Biochemist: How does a nanobody grip a surface that mixes arginines and lysines with hydrophobic patches? Our target is an HTH araC/xylS-type domain-containing protein from Filimonas, and numbering is sequential along each chain.

The target sequence is MSQSPKCYSKFVVNAVWMLKQQIDACPLKRNRIPDLLNETSVGTNMIRAAFREIVGVTIVQYQMRKRLEKAAAYLAEGEHSVQQVAVICGYRNKLANFSNDFRKIHGVPPREWVRKNEPVMSDVYVQLQQEPCLML

The starting nanobody is QVQLVQSGGGLVQAGGSLRLSCAASVRGFTIDYMGWYRQAPGKQRELVADIDVDGSNIYADSGKGRFTISRDNAKNTVYLQMNRLKPEDTAVYYCHAESYSLTSDEAWGQGTQVTVSS

In silico complex, binder last:
Amino acid sequence: MSQSPKCYSKFVVNAVWMLKQQIDACPLKRNRIPDLLNETSVGTNMIRAAFREIVGVTIVQYQMRKRLEKAAAYLAEGEHSVQQVAVICGYRNKLANFSNDFRKIHGVPPREWVRKNEPVMSDVYVQLQQEPCLML
Amino acid sequence: QVQLVQSGGGLVQAGGSLRLSCAASVRGFTIDYMGWYRQAPGKQRELVADIDVDGSNIYADSGKGRFTISRDNAKNTVYLQMNRLKPEDTAVYYCHAESYSLTSDEAWGQGTQVTVSS
């Protein structure tokens, strides 16, 4: 029984890995999928399907997971409010959605995360300023 | 669940114009990304234009300079204005929407035929 669409070309597989690596390296960078894929010459529907099968989740789901993982560090460093971090992660005007998704990843809501991980070092802000990969 | 309802297709002469509309219903999701794709017979579905939540957009080379995407956030509606249509633009046009969330799904409209006669 082959529900297994493992017949992707090397160009498609390479495009999936390149996209995943770009998200891993700079999850907060605003990467529009068509922009990234224009350089691979791979069709949008094909790369979306291949990404889901190879990586196990959709491109958007993966990006949002990586953003939420980065969000915990930003919150623990204490320089940003919960609302500011939600916006940085792409939850513009969606604070409740951010809180719900954050809880799914981290087991606690963002406000509880901040209390449990209150920063004790003043140098955190300098490191955070060097982390963003985005021109805003 | 997001439902997308399309309108505005049809038959037009080469050089003419059409405006496609796609209205989204929203229940529990915020629609962040919306776009237009098309599929001609025997071809893969391809991006035509999209628009992100902040109004930034991308146009495929095939329609750049002729097509304009816009959205009305109050109506959860995206539009594609297509000018100077060519027979090569003949396709079924689909609208697409996604939410930026951990559990997001994509939604597609039902498709609308655009036919450009020479």

Structural biologist: Acidic side chains can pair with those charges, while nonpolar ones can cover the patches. All structures and binding effects here are computed rather than measured.

Biochemist: The first step mutates the nanobody with S56N and S101R. What happens?

Structural biologist: A large loss in binding is predicted. In CDR2, S56 hydrogen-bonds to target R30 and R32; in CDR3, S101 grazes target M64 and Y91. The variant has no reliable placement, so crowding by the larger side chains is only a guess.

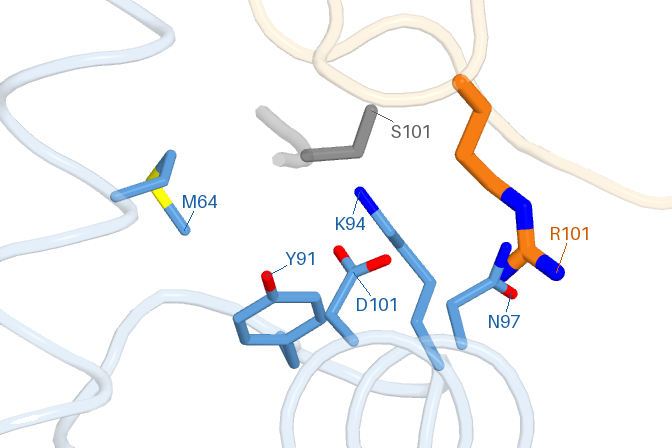
S101R overlaid on the earlier pose near target M64, Y91 and D101, with the old side chain gray, the new orange and target residues blue. Dashes in these pictures mark polar contacts in a single prediction; only those that persist from model to model count as bonds in the text.

Biochemist: What about Y33D with L102N?

Structural biologist: The pair is predicted to bind much more weakly, with no dependable pose. Y33 in CDR1 only brushes the target, but L102 in CDR3 nestles among target R65, L68, D101, K104 and I105. Polar asparagine probably suits that partly hydrophobic pocket poorly.

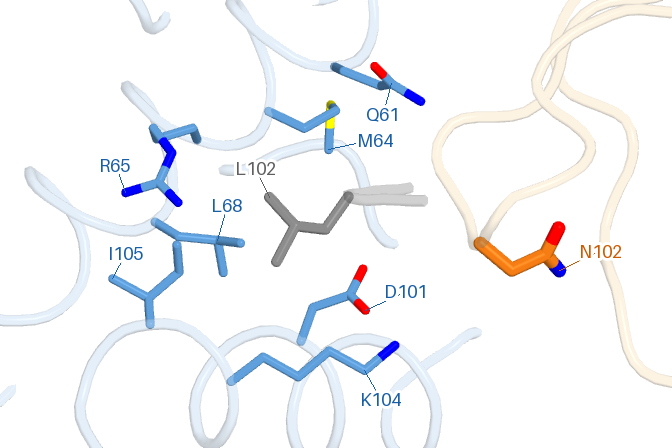
L102N overlaid on the earlier pose near target R65, L68 and I105.

Biochemist: And I31L in CDR1 with V53T in CDR2?

Structural biologist: These are expected to enhance affinity greatly, and the variant becomes the incumbent. V53 grazes target R92, but neither new residue makes steady contact. Elsewhere, nanobody Y33, Y37 and L47 gain packing against target I33, N45 and T44, respectively. The effect may be indirect, through loop shape.

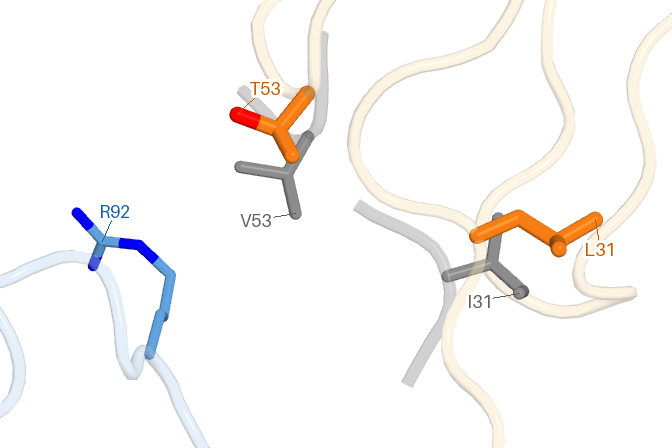
V53T and I31L, with target R92.

Biochemist: How do S99D and L102Q fare on that background?

Structural biologist: They are predicted to weaken binding sharply, and the pose is uncertain. S99 in CDR3 hydrogen-bonds to target K94. Aspartate could in principle pair with that lysine, but glutamine meanwhile puts a polar group in the leucine's pocket, a plausible cost.

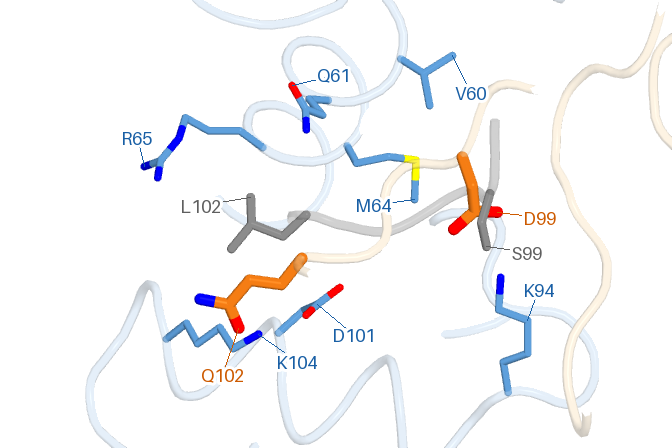
L102Q and S99D overlaid on the earlier pose near target R65, K94 and K104.

Biochemist: What of H96Y and D105E, both in CDR3?

Structural biologist: This variant is predicted to bind worse. Tyrosine keeps the histidine's hydrogen bond and packing with target R48. However, D105's salt bridge to target R52 dwindles to a glancing contact with glutamate, suggesting that reach matters as well as charge. Nanobody Y33 and Y37 also lose their recently gained packing.

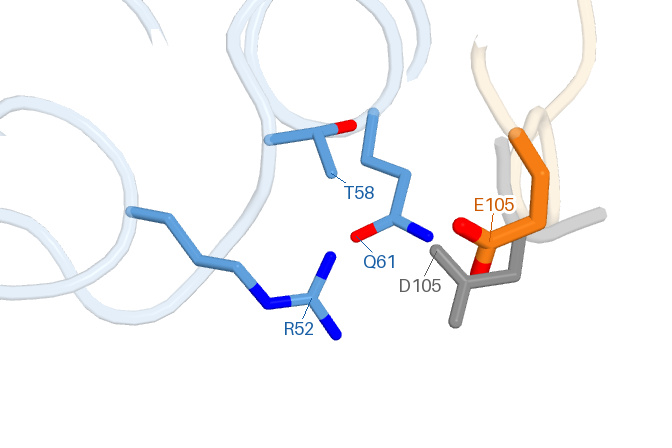
D105E with target R52, T58 and Q61.

Biochemist: And N57G in CDR2 with S104E in CDR3?

Structural biologist: That gives a predicted gain, and both mutations carry forward. Position 57 stays peripheral, and E104 keeps the serine's backbone hydrogen bond to target Q61. Framework Q44 now contacts target V42, framework R45 forms a backbone hydrogen bond to target N45, and Y33 shifts from target I33 to R32, while some contacts with target R48 disappear. Glycine's flexibility or the added negative charge could help, but they cannot be separated.

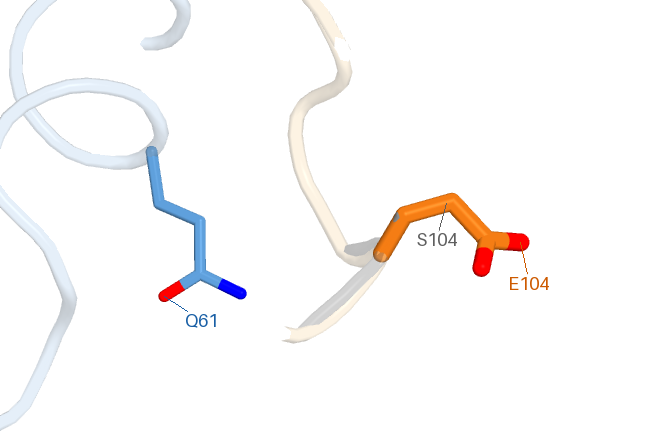
S104E beside target Q61.

Biochemist: What do T30L and Y33Q do in CDR1?

Structural biologist: They are expected to reduce affinity greatly. Position 30 skims target K94 either way. Y33 lies against target R32, whereas glutamine hardly reaches it, and several framework contacts vanish despite a salt bridge gained between E98 and target R48. The aromatic face probably supports the arginine better.

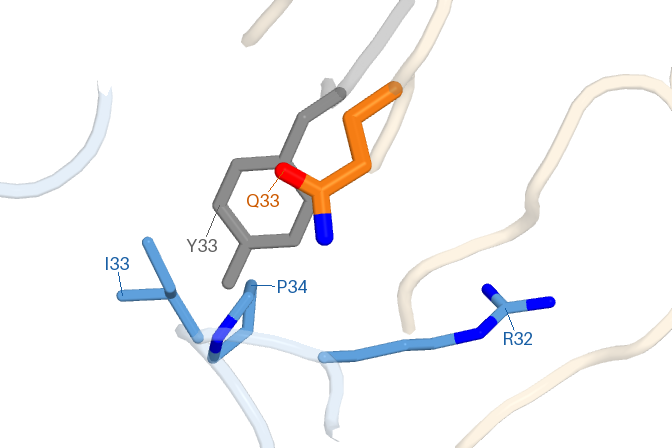
Y33Q near target R32, I33 and P34.

Biochemist: How about D50Q with L102W?

Structural biologist: Binding is predicted to be far weaker, with no trustworthy pose. D50 in CDR2 forms a salt bridge with target R32, which neutral glutamine cannot. Tryptophan is hydrophobic but may be too bulky for the leucine's pocket.

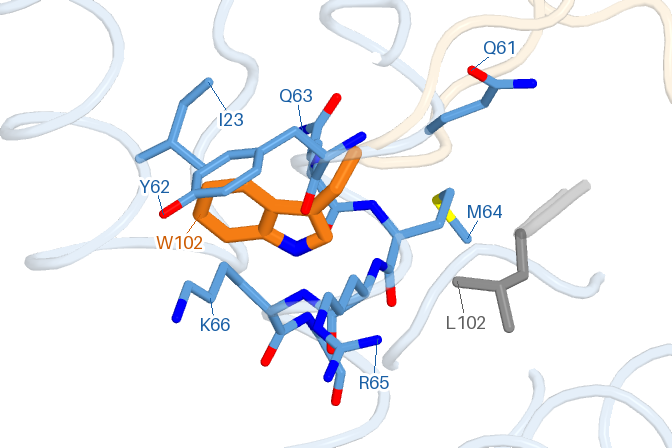
L102W overlaid on the earlier pose near target Q61, M64 and R65.

Biochemist: And D32F with I58L?

Structural biologist: The predicted loss is large, and the placement is unresolved. Phenylalanine removes the charge that lets D32 in CDR1 pair with target K94. I58 in CDR2 rests against target R32 and P34, where leucine's different branching might fit less well.

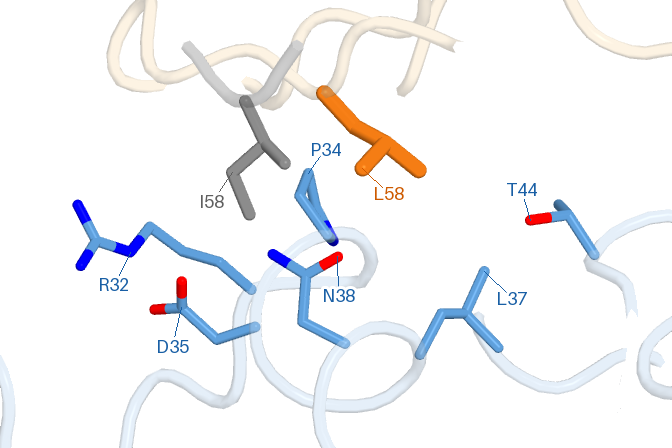
I58L near target R32 and P34.

Biochemist: What follows from E98V and S99Y in CDR3?

Structural biologist: They are predicted to weaken binding severely, leaving no reliable pose. E98 hydrogen-bonds to target T58 and lies against V60; valine cannot make that side-chain bond. Tyrosine may be too large to reproduce S99's bond to target K94.

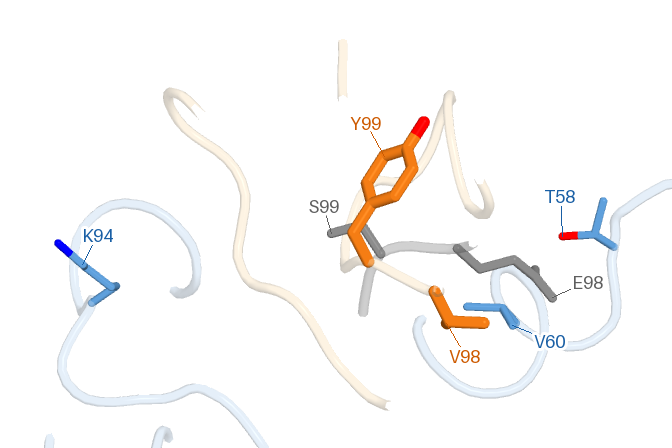
E98V and S99Y with target T58, V60 and K94.

Biochemist: What about S56D and G57T?

Structural biologist: The variant is predicted to bind far worse and cannot be placed with confidence. S56 hydrogen-bonds to target R30, and G57 just grazes target R32. An acid near arginines looks attractive, so these contacts don't explain the result; threonine might restrict the loop.

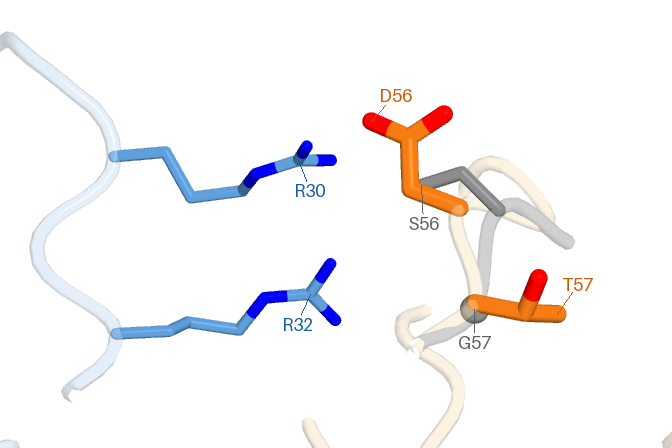
S56D and G57T overlaid on the earlier pose near target R30 and R32.

Biochemist: And D50N with S56M?

Structural biologist: A steep drop in affinity is expected, with the pose in doubt. Asparagine keeps D50's shape but lacks the charge for its salt bridge to target R32. Methionine lacks the hydroxyl that S56 offers target R30. Either could be responsible.

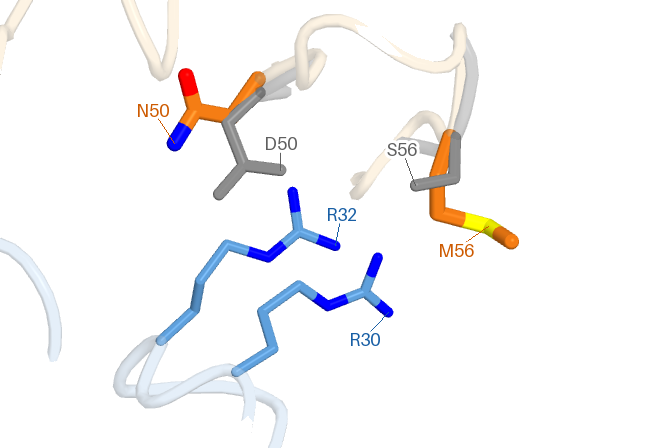
S56M and D50N overlaid on the earlier pose near target R30 and R32.

Biochemist: How do Y100V and S101K fare in CDR3?

Structural biologist: They bring a large predicted loss and no credible pose. Y100 covers target V60 and M64 while its backbone hydrogen-bonds to target K94. Valine offers less surface, and lysine replaces a lightly contacting serine with positive charge near an already basic site.

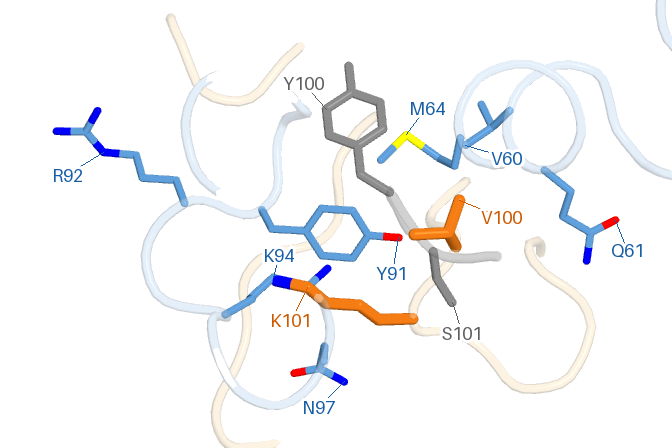
Y100V and S101K overlaid on the earlier pose near target V60, M64 and K94.

Biochemist: What about Y100N with T103V?

Structural biologist: This pair is predicted to bind much more weakly, without a settled pose. Asparagine gives up the ring over target V60 and M64. T103 bonds to target Q61 through its backbone, which valine retains, so the missing ring seems the likelier cause.

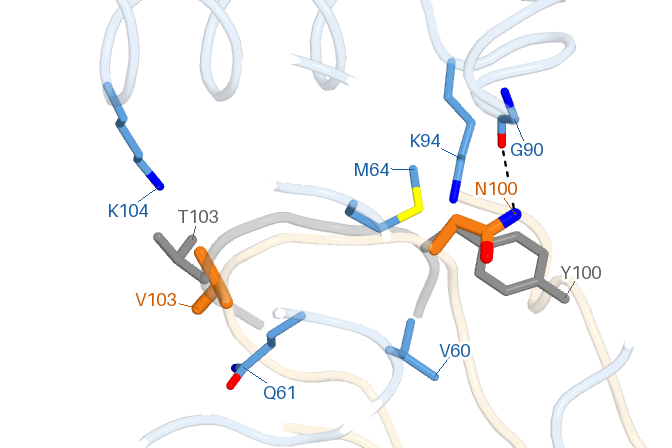
Y100N and T103V with target V60, Q61 and M64.

Biochemist: And H96Q with T103Y?

Structural biologist: They are expected to reduce affinity substantially, and the placement is unreliable. H96 now only brushes target R48, and T103's bond to target Q61 uses the backbone. The contacts offer little explanation, though either change could disturb CDR3's shape.

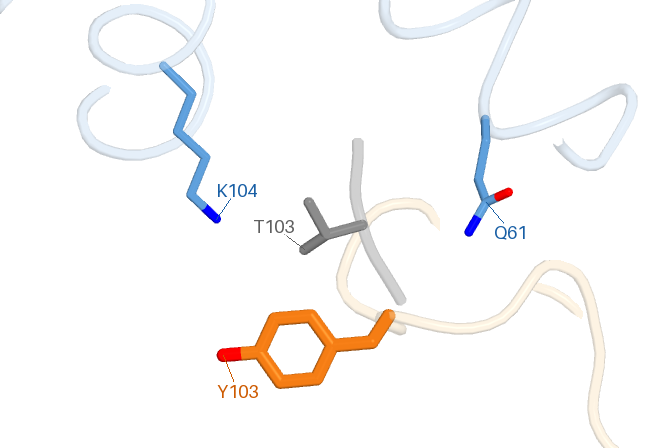
T103Y overlaid on the earlier pose near target Q61 and K104.

Biochemist: Which design comes out best overall?

Structural biologist: The incumbent with I31L, V53T, N57G and S104E. It has a confidently modelled interface and is predicted to bind far more tightly than the start.

Its sequence is QVQLVQSGGGLVQAGGSLRLSCAASVRGFTLDYMGWYRQAPGKQRELVADIDTDGSGIYADSGKGRFTISRDNAKNTVYLQMNRLKPEDTAVYYCHAESYSLTEDEAWGQGTQVTVSS

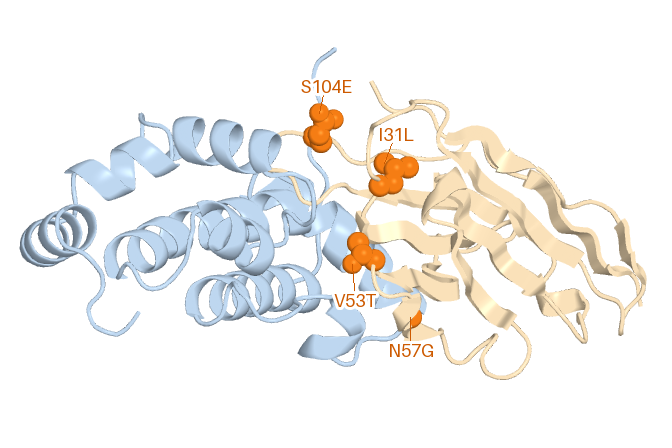
The final complex, with the target pale blue, the nanobody pale orange and side chains that differ from the start as orange spheres.

Biochemist: So what does this target want from a binder?

Structural biologist: The predictions favor acids facing its basic residues: nanobody D32 at target K94, D50 at R32, D105 at R52, and E106 at R48 and R52. They favor fitted nonpolar surfaces too: nanobody L102 beside target L68 and I105, Y100 over V60 and M64, and Y33 and I58 against R32. Small hydroxyl-bearing S56 and S99, along with E98, supply hydrogen bonds, while framework Y37 and residues 44 to 47 meet the target helix from S41 to N45.

Mutations come in pairs, so individual preferences remain inferences. Still, the predicted gains come from peripheral side chains, with the central contacts preserved. The predictions argue against neutralizing the salt-bridging acids, replacing either tyrosine at 33 or 100 with a smaller residue, enlarging the serines at 56, 99 and 101, or putting a polar or much bulkier side chain at 102.